The binder covered a mostly helical surface on its target, the mycothiol-dependent maleylpyruvate isomerase metal-binding domain-containing protein from Mycobacteriales. Leucines, valines, alanines and a phenylalanine offered hydrophobic packing there, among arginines and acidic residues that could form salt bridges.

Target sequence: MSDTDELRVLAEATRYLFGNLRLVREADLSAPTPCTDWDLRRLLGHLRSSLTDVADVLTARDPASRRAAADGDPTDPVAALRVAIVDLLLVSNTEPTTGRWCEIYGRSLPAKTVVHVGAIEMVLHAWDIAQACRTDRPIPSDVASALLCVSPPLAEAGLAGGVFAAPLESPTTATPSDQLIALFGRRASRR

The starting design was a three-helix minibinder of 65 residues: DYDFLWLKANNSDPEVLLRYMIEVMKKLIKELEDDDDDDEEEEEKRERKKILKEVLKELIDDMED

Folding the sequences together gives this model.
């Protein structure tokens, strides 16, 4: 996957997440999510922190100072998350990933792998956000298909699945969205 | 400068933060439009600039709506 293809996937993930964030109302912040024991406010904070960590690693920024700023309780968690999304998008464009390695959580990983983790976090939790808002918004098939190509090793290694449940099986005839969410322990409602 | 966007997220009025973020994104779009070059490496950079400009414009429209 080229740096251009990575940016395309990240841009599509961003579009999907921004679209789902429009569903969020103040009353929804206490709603349950597919992340067991987390309400939507907690999920938004987790996603903000995860994307900030990825951006910090990609730029070799000091994560301690940025984590402290990101870990507070923002007045508007949707606005705070939008900032983290845009930050990651811009970092991914300005910091080449080909041939570069990052240090994260005591591991040395290719920068491409770190970008894929960020994209997976964005789309899976964007889907969770829609579910918390009681809205069925499947992951767009092109971004879901692209992420399925890279997700199984990342899910098995626990790199993208820290708050996700154990993988569920799905038939290869399921939509790319249904296959991807199943890999992270989610299942869409049957019709 | 993008380094200050995320530092301000908890400490700014949400409307002020949103306007500042939109201004930064608009400035970046302008910078991307002003930087144009035509070799093979520049062609891939041109495609990446196009992708970024398009998504930034869509996000601005979303936030201003």
């Amino acid at each position: 996957m080229s740096d251009t293809d990575e940016l395309r996937v990240l841009a599509e993930a961003t579009r999907y997440l921004f679209g789902n964030l429009r569903l969020v109302r103040e009353a929804d912040l206490s709603a349950p999510t597919p992340c067991t024991d987390w309400d939507l406010r907690r999920l938004l904070g987790h996603l903000r922190s995860s994307l900030t960590d990825v951006a910090d690693v990609l730029t070799a920024r000091d994560p301690a100072s940025r984590r402290a700023a990101a870990d507070g309780d923002p007045t508007d968690p949707v606005a705070a998350l939008r900032v983290a999304i845009v930050d990651l998008l811009l970092v991914s464009n300005t910091e080449p990933t080909t041939g570069r390695w990052c240090e994260i959580y005591g591991r040395s990983l290719p920068a491409k792998t770190v970008v894929h983790v960020g994209a997976i976090e964005m789309v899976l939790h964007a889907w969770d956000i829609a579910q918390a808002c009681r809205t069925d918004r499947p992951i767009p098939s092109d971004v879901a298909s692209a992420l399925l190509c890279v997700s199984p090793p990342l899910a098995e290694a626990g790199l993208a699945g820290g708050v996700f449940a154990a993988p569920l099986e799905s038939p290869t005839t399921a939509t790319p969205s249904d296959q991807l969410i199943a890999l992270f322990g989610r299942r869409a409602s049957r019709r | 400068d993008y380094d200050f966007l995320w530092l301000k997220a908890n400490n700014s009025d949400p409307e002020v933060l949103l306007r500042y973020m939109i201004e930064v994104m608009k400035k970046l779009i302008k910078e991307l439009e002003d930087d144009d070059d035509d070799d093979e490496e520049e062609e891939e950079k041109r495609e990446r600039k196009k992708i970024l400009k398009e998504v930034l414009k869509e996000l601005i429209d979303d936030m201003e709506d």

Its second helix lay along the target's Val83, Val86 and Leu90, while its third ran from the target's Thr4 to Arg22. Every structure and effect on binding here came from computational prediction, not measurement. Each trial altered the working design, meaning the best binder so far. Substitutions were always in the binder, and three-letter names refer to the target unless marked otherwise.

Trial 1 changed leucine 59 to phenylalanine and aspartate 62 to serine. The leucine had rested on Thr14 and Phe18, and the aspartate had formed a salt bridge with Arg22. The pair was predicted to be strongly destabilizing for binding. The new ring met Phe18, Arg82 and Val86 but left Thr14, while serine only grazed Arg22. Either the altered packing or the lost charge pair could have been responsible.

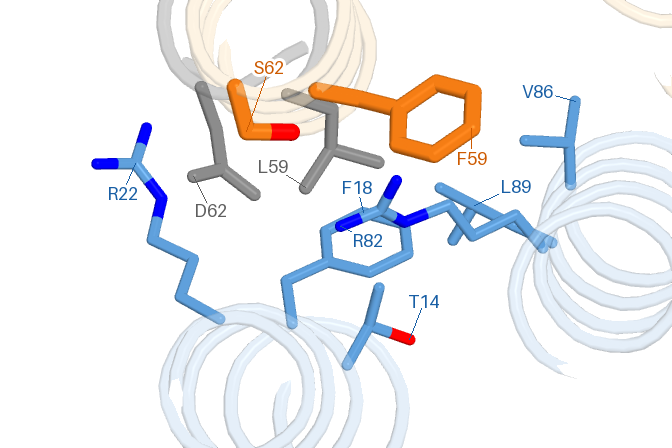
Leucine 59 to phenylalanine and aspartate 62 to serine, with old side chains gray, new ones orange, and target residues including Phe18 and Arg22 blue. The close-ups each come from a single predicted structure, whose polar contacts are dashed; the text follows the consensus of the predictions, so the two can differ.

Trial 2 changed arginine 48 to leucine and valine 55 to tyrosine. The arginine had touched Thr4 and Leu7, and the valine had sat among Ala11, Arg15 and Leu89. The computed verdict was a severely impaired binder. No reliable pose emerged, so contacts could not explain the result, though tyrosine may have been too large for the valine's space.

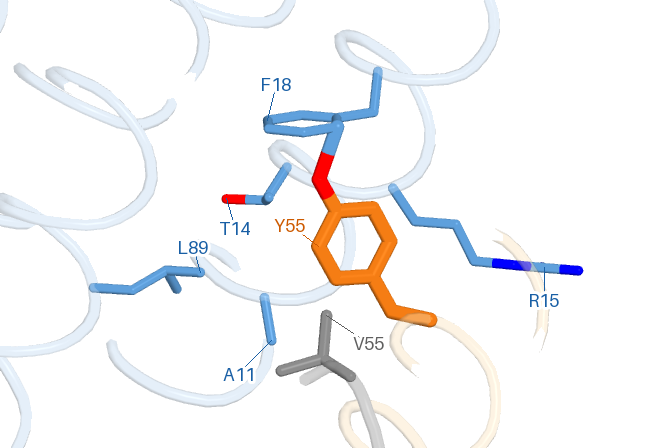
Valine 55 to tyrosine beside the target's Ala11, Arg15 and Leu89.

Trial 3 changed asparagine 10 to lysine and aspartate 65 to leucine. The asparagine had hydrogen-bonded to the target's Arg48 and touched Pro74, while the aspartate had paired with Arg22. Versus the working design, the variant was predicted to bind about equally well, and it was not kept. Lysine lay against Ala69 and leucine hardly reached Arg22, suggesting that the terminal salt bridge was dispensable.

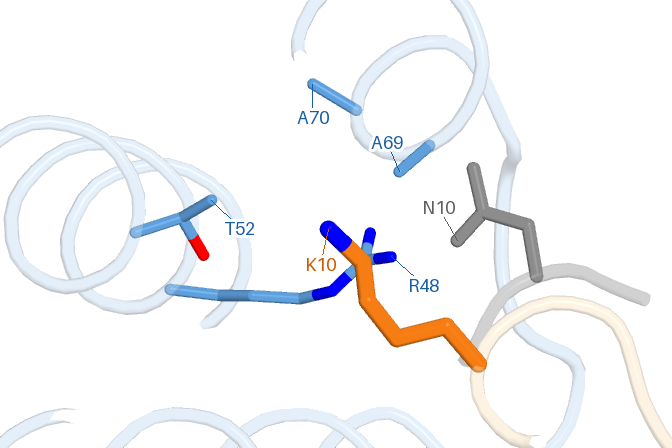
Asparagine 10 to lysine near the target's Arg48 and Ala69, with the old binder laid onto the new pose.

Trial 4 combined leucine 17 to isoleucine, valine 55 to tryptophan and aspartate 62 to valine. The leucine had touched Val83, the valine Ala11, Arg15 and Leu89, and the aspartate Arg22. This variant was expected to bind far less tightly than the working design. It could not be placed with confidence. A large ring at position 55 was again a suspect, although the other substitutions could have contributed.

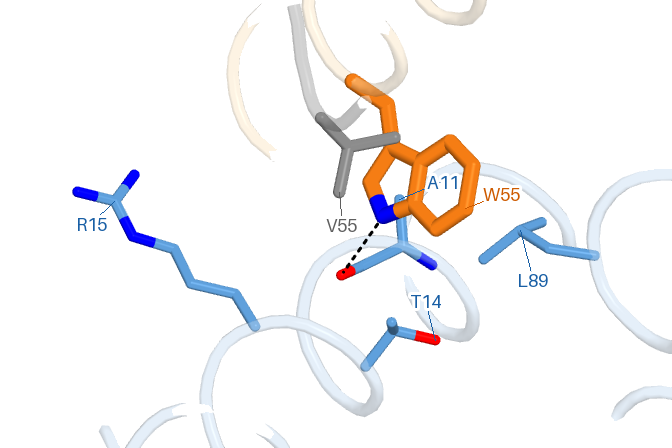
Valine 55 to tryptophan beside the target's Ala11, Thr14, Arg15 and Leu89.

Trial 5 changed asparagine 10 to aspartate, methionine 21 to phenylalanine and isoleucine 51 to tryptophan. The asparagine had met the target's Arg48 and Pro74, the methionine Arg82, Val83 and Val86, and the isoleucine Leu7 and Arg8. The modelled effect on binding was heavily destabilizing. In a shifted pose, aspartate had no steady partner, phenylalanine lost Arg82 and tryptophan lost Leu7. Rigid rings perhaps fitted these sites less well than the slimmer originals.

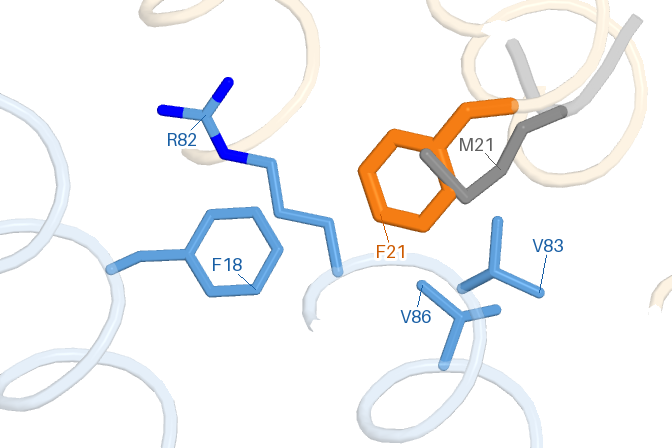
Methionine 21 to phenylalanine near the target's Arg82, Val83 and Val86.

Trial 6 changed phenylalanine 4 to leucine and leucine 28 to arginine. The phenylalanine had made no lasting target contact, and leucine 28 had leaned on Leu90. The prediction was an improved binder, and it became the working design. Position 4 stayed free, while arginine still lay against Leu90, as its long hydrocarbon stem allows. The pose moved, bringing the binder's Val24 onto Leu90, and the binder's Arg48 now formed salt bridges with Asp5 and Glu6. The gain may have come from this resettling.

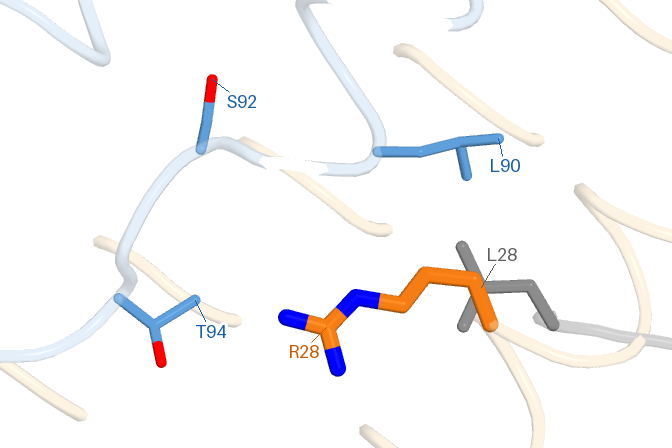
Leucine 28 to arginine near the target's Leu90, Ser92 and Thr94.

Trial 7 changed leucine 18 to glutamate and arginine 48 to glutamine. The leucine had lacked a steady partner, whereas the arginine's contacts had included Asp5, Glu6 and the backbone from Asn93 to Glu95. Against the working design, predicted binding was about equal, so neither was retained. Glutamate paired with Arg82, and glutamine hydrogen-bonded to Thr4 in a shifted pose. The new interactions possibly offset the lost ones.

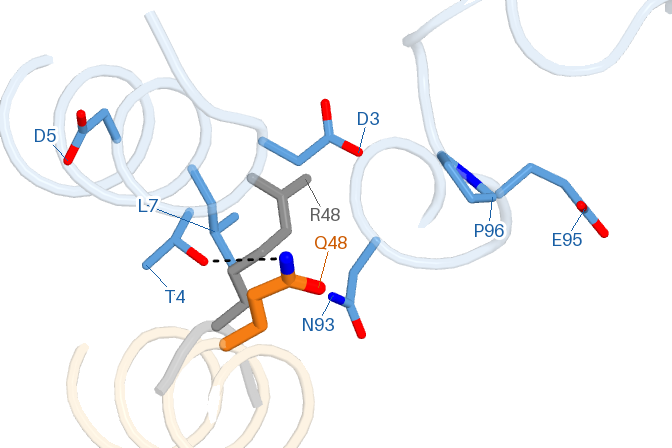
Arginine 48 to glutamine among the target's Thr4, Asp5, Leu7 and Asn93.

Trial 8 brought together valine 24 to isoleucine, glutamate 47 to tyrosine and aspartate 62 to tyrosine. The valine had touched Leu90, the glutamate had paired with Arg8, and the aspartate with Arg22 and Arg82. The variant was expected to hold the target less tightly. Isoleucine kept Leu90 as the pose moved, and the tyrosines lay against Arg8 and Arg82. Packing by neutral rings was probably a poor replacement for salt bridges.

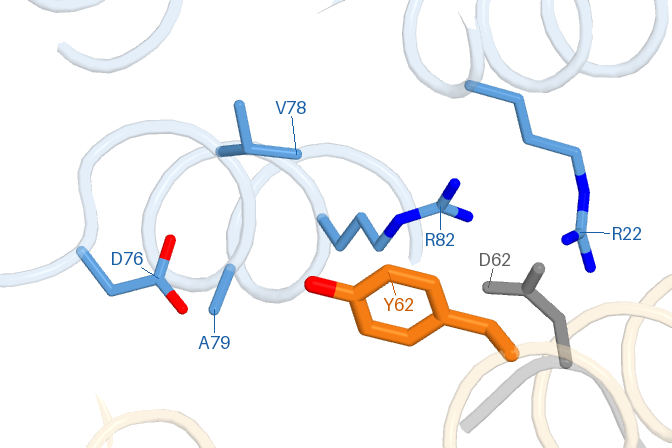
Aspartate 62 to tyrosine near the target's Arg22 and Arg82, with the old binder laid onto the new pose.

Trial 9 changed lysine 49 to alanine and leucine 52 to tryptophan. These had touched Thr94 and Leu89, respectively. The pair was computed to destabilize binding greatly. Alanine lost its hold on the target, while tryptophan kept Leu89 and hydrogen-bonded to Asn93. The binder shifted and its Arg28 left Leu90, so accommodating the bulky ring may have cost more than the new bond returned.

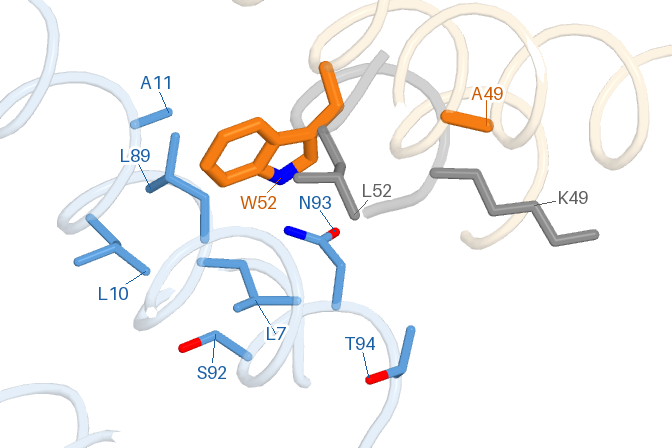
Leucine 52 to tryptophan and lysine 49 to alanine near the target's Leu89, Asn93 and Thr94.

Trial 10 changed valine 16 to glutamate and leucine 59 to isoleucine. Only the leucine had made steady target contacts, with Thr14 and Phe18. The result was an equivalent binder by prediction, and the working design stood. Isoleucine kept both partners and glutamate stayed off the target, suggesting that position 59 could accept another aliphatic side chain of the same size.

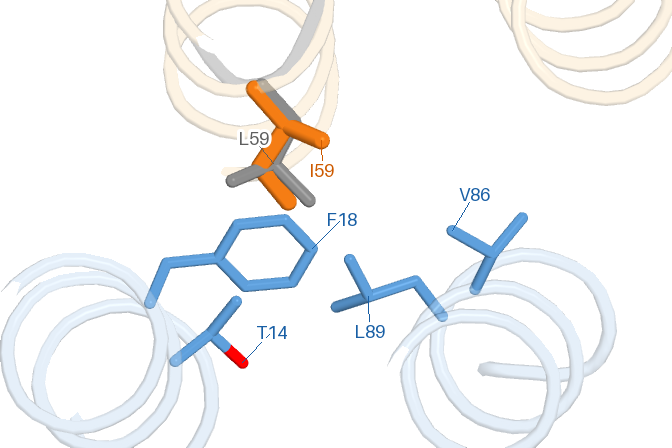
Leucine 59 to isoleucine beside the target's Thr14 and Phe18.

Trial 11 combined leucine 5 to glycine, valine 24 to phenylalanine and valine 55 to leucine. Leucine 5 had touched Val83, valine 24 had touched Leu90, and valine 55 had sat among Ala11, Thr14, Arg15 and Leu89. Versus the working design, this variant was predicted to bind better, and all three substitutions were carried forward. Glycine gave up its contact, the two larger side chains kept their partners, and the binder's Tyr2 gained a hydrogen bond to Asp87. Fuller hydrophobic packing was a plausible reason, but no single substitution could be credited.

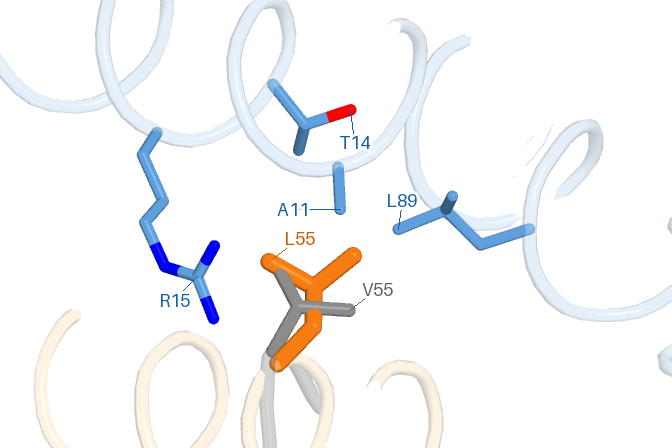
Valine 55 to leucine among the target's Ala11, Thr14, Arg15 and Leu89.

Trial 12 changed glutamate 23 to alanine and leucine 52 to phenylalanine. The glutamate had no regular partner, and the leucine by now rested on Thr94. The variant was expected to bind about as well as the working design and was set aside. Phenylalanine reached Leu7, Leu89 and Asn93, but the binder's Met21 and Phe24 lost Leu90, apparently trading one patch of packing for another.

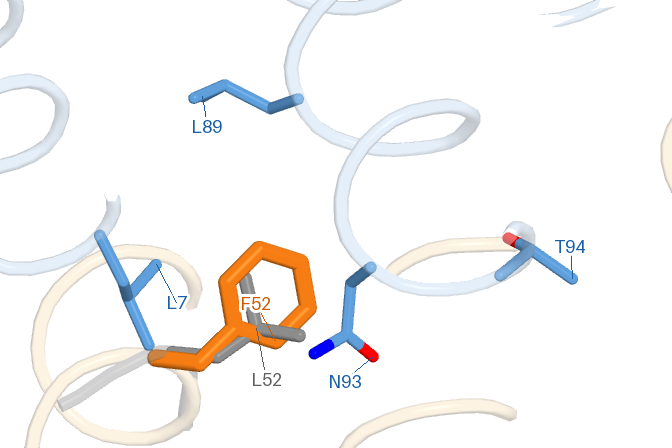
Leucine 52 to phenylalanine near the target's Leu7, Leu89 and Asn93.

Trial 13 changed lysine 8 to methionine, arginine 48 to glutamine and leucine 59 to isoleucine. The lysine had touched Ala69, the arginine had bridged Asp5 and Glu6, and the leucine had met Thr14 and Phe18. The computed verdict was destabilizing for binding. Methionine moved to Val83 and Asp87, glutamine bonded to Thr4, and isoleucine kept only Phe18. The shifted binder also lost the contacts of its Tyr2. Since the latter two substitutions had appeared in neutral trials, suspicion fell on the methionine or the combination.

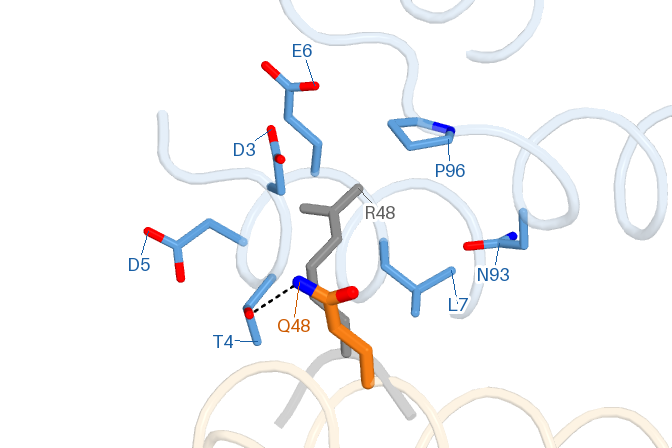
Arginine 48 to glutamine near the target's Thr4, Asp5, Glu6 and Leu7.

Trial 14 combined leucine 18 to glutamate, arginine 48 to glutamine and leucine 52 to phenylalanine. Leucine 18 now lay on Ala79, Arg82 and Val83, the arginine paired with Asp5 and Glu6, and leucine 52 touched Thr94. Modelling gave a roughly equivalent binder, which was not adopted. Glutamate added a salt bridge to Arg82, glutamine bonded to Thr4, and phenylalanine met Leu7, Leu89 and Asn93. These gains may have balanced the loss of the arginine's bridges and some packing on Leu90.

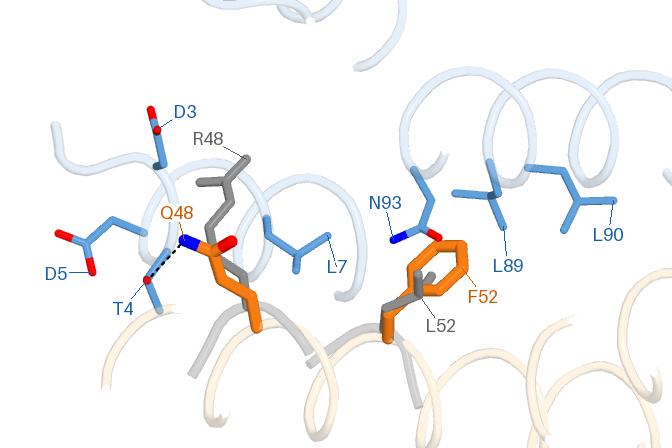
Arginine 48 to glutamine and leucine 52 to phenylalanine near the target's Thr4, Leu7 and Leu89.

Trial 15 changed glutamate 47 to valine, leucine 55 to methionine and glutamate 58 to asparagine. The glutamates had paired with Arg8 and Arg15, and the leucine had sat among Ala11, Thr14, Arg15 and Leu89. Compared with the working design, the variant was predicted to bind worse. Valine touched Thr4 and Arg8, methionine traded Ala11 and Arg15 for Phe18, and asparagine found no steady partner. Removing acids opposite the target's arginines likely contributed.

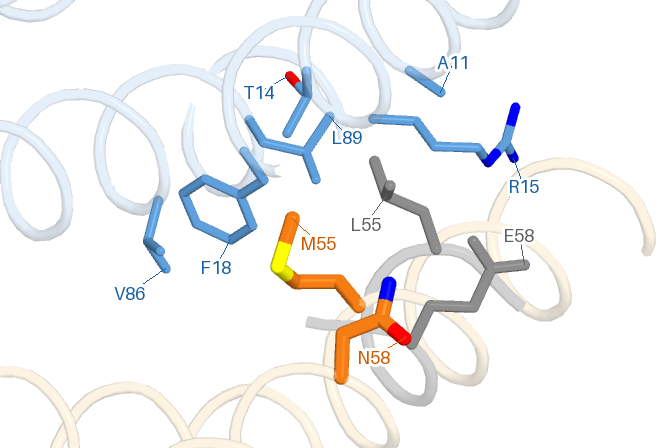
Leucine 55 to methionine and glutamate 58 to asparagine near the target's Thr14, Arg15 and Phe18.

Trial 16 changed leucine 18 to glutamate and leucine 52 to phenylalanine. The first had touched Ala79, Arg82 and Val83, and the second Thr94. The variant was expected to bind about as tightly as the working design, which stayed in place. Glutamate again paired with Arg82 and phenylalanine added Leu7 and Leu89, but the binder's second helix lost packing on Leu90, perhaps cancelling the gains. The similar outcome in trial 14 suggested that arginine or glutamine at position 48 mattered little in this setting.

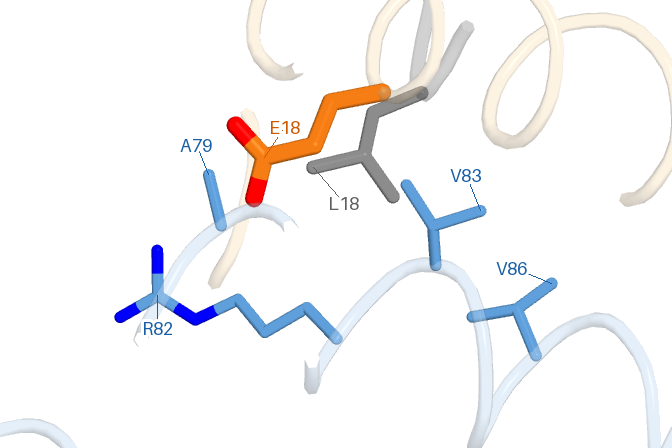
Leucine 18 to glutamate beside the target's Ala79, Arg82 and Val83.

Trial 17 changed tyrosine 2 to histidine, leucine 4 to glutamine and leucine 32 to isoleucine. The tyrosine had bonded to Asp87 and covered Leu90 and Val91, leucine 4 had touched Asp87, and leucine 32 had brushed Thr94. The set was predicted to be sharply destabilizing for binding. Histidine and isoleucine made no lasting contact, and glutamine only skimmed Ser65. The binder's N-terminus seemed to have lost its anchor.

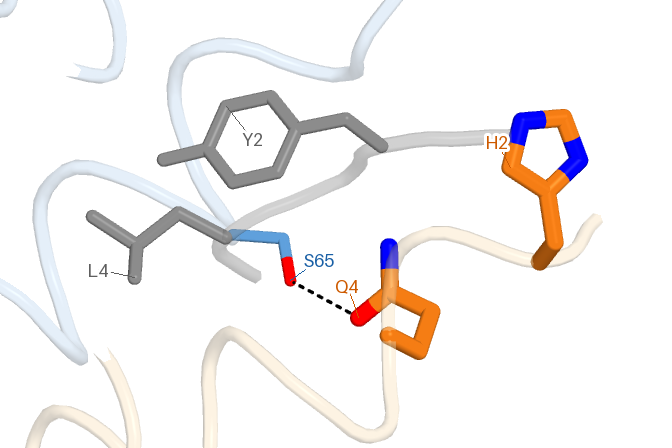
Tyrosine 2 to histidine and leucine 4 to glutamine near the target's Ser65, with the old binder laid onto the new pose.

Trial 18 changed proline 14 to arginine, methionine 21 to phenylalanine and glutamate 44 to glutamine. The proline had rested on Ala79 and Ala80, the methionine had spanned Val83, Val86, Asp87 and Leu90, and the glutamate had sat near the like-charged Asp5. The prediction was a greatly impaired binder. Arginine paired with Asp76 and glutamine removed the like-charge approach, but the pose shifted and phenylalanine missed Asp87 and Leu90. Disturbed packing probably outweighed the better charge matching.

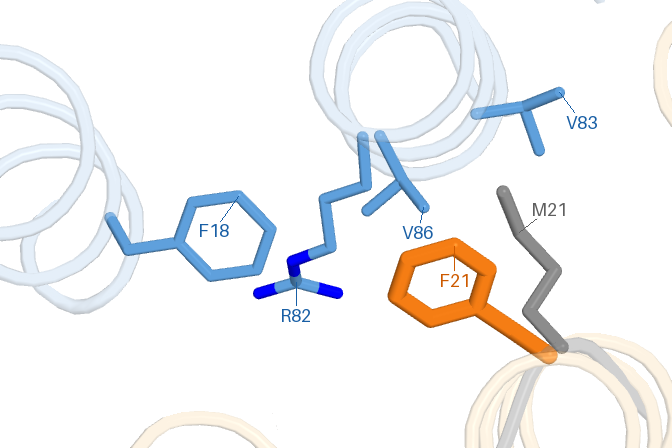
Methionine 21 to phenylalanine near the target's Arg82, Val83 and Val86, with the old binder laid onto the new pose.

The best design overall came from trial 11, with a confidently modelled interface and far better predicted binding than the start. It carried phenylalanine 4 to leucine, leucine 5 to glycine, valine 24 to phenylalanine, leucine 28 to arginine and valine 55 to leucine.

Final sequence: DYDLGWLKANNSDPEVLLRYMIEFMKKRIKELEDDDDDDEEEEEKRERKKILKELLKELIDDMED

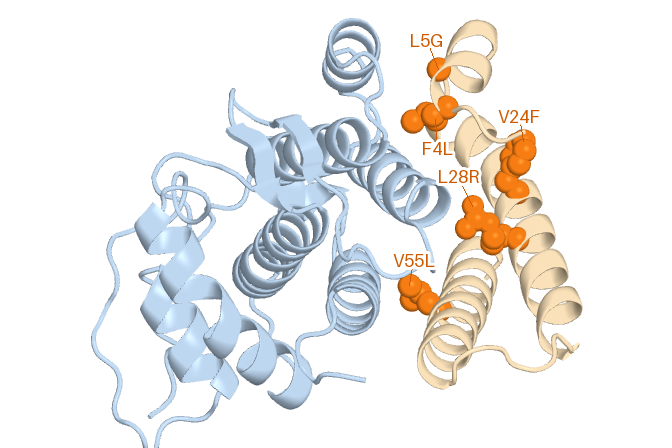
The whole final complex, with the target pale blue, the binder pale orange and side chains that differ from the start as orange spheres.

For this target, the predictions favored a hydrophobic center. The binder's Leu17, Met21, Phe24 and Met25 covered the target's Val83, Val86 and Leu90, with the binder's Tyr2 bonding to Asp87 and its Arg28 to the backbone of Leu90. On the third helix, they favored medium-sized aliphatic side chains: leucine at 55, and leucine or isoleucine at 59. Around that center, they favored acids at binder positions 47, 58 and 62, facing the target's Arg8, Arg15, Arg22 and Arg82. Positions 18 and 48 were more forgiving, and position 52 accepted phenylalanine.

The predictions went against variants with aromatic rings at binder positions 21, 55 or 59, tryptophan at 51 or 52, or replacements for those acids or for the binder's Tyr2 or Pro14. Each of these came with other substitutions, so the individual warnings remain inferences. A new salt bridge or hydrogen bond was often not enough to improve predicted binding when hydrophobic packing was lost alongside it.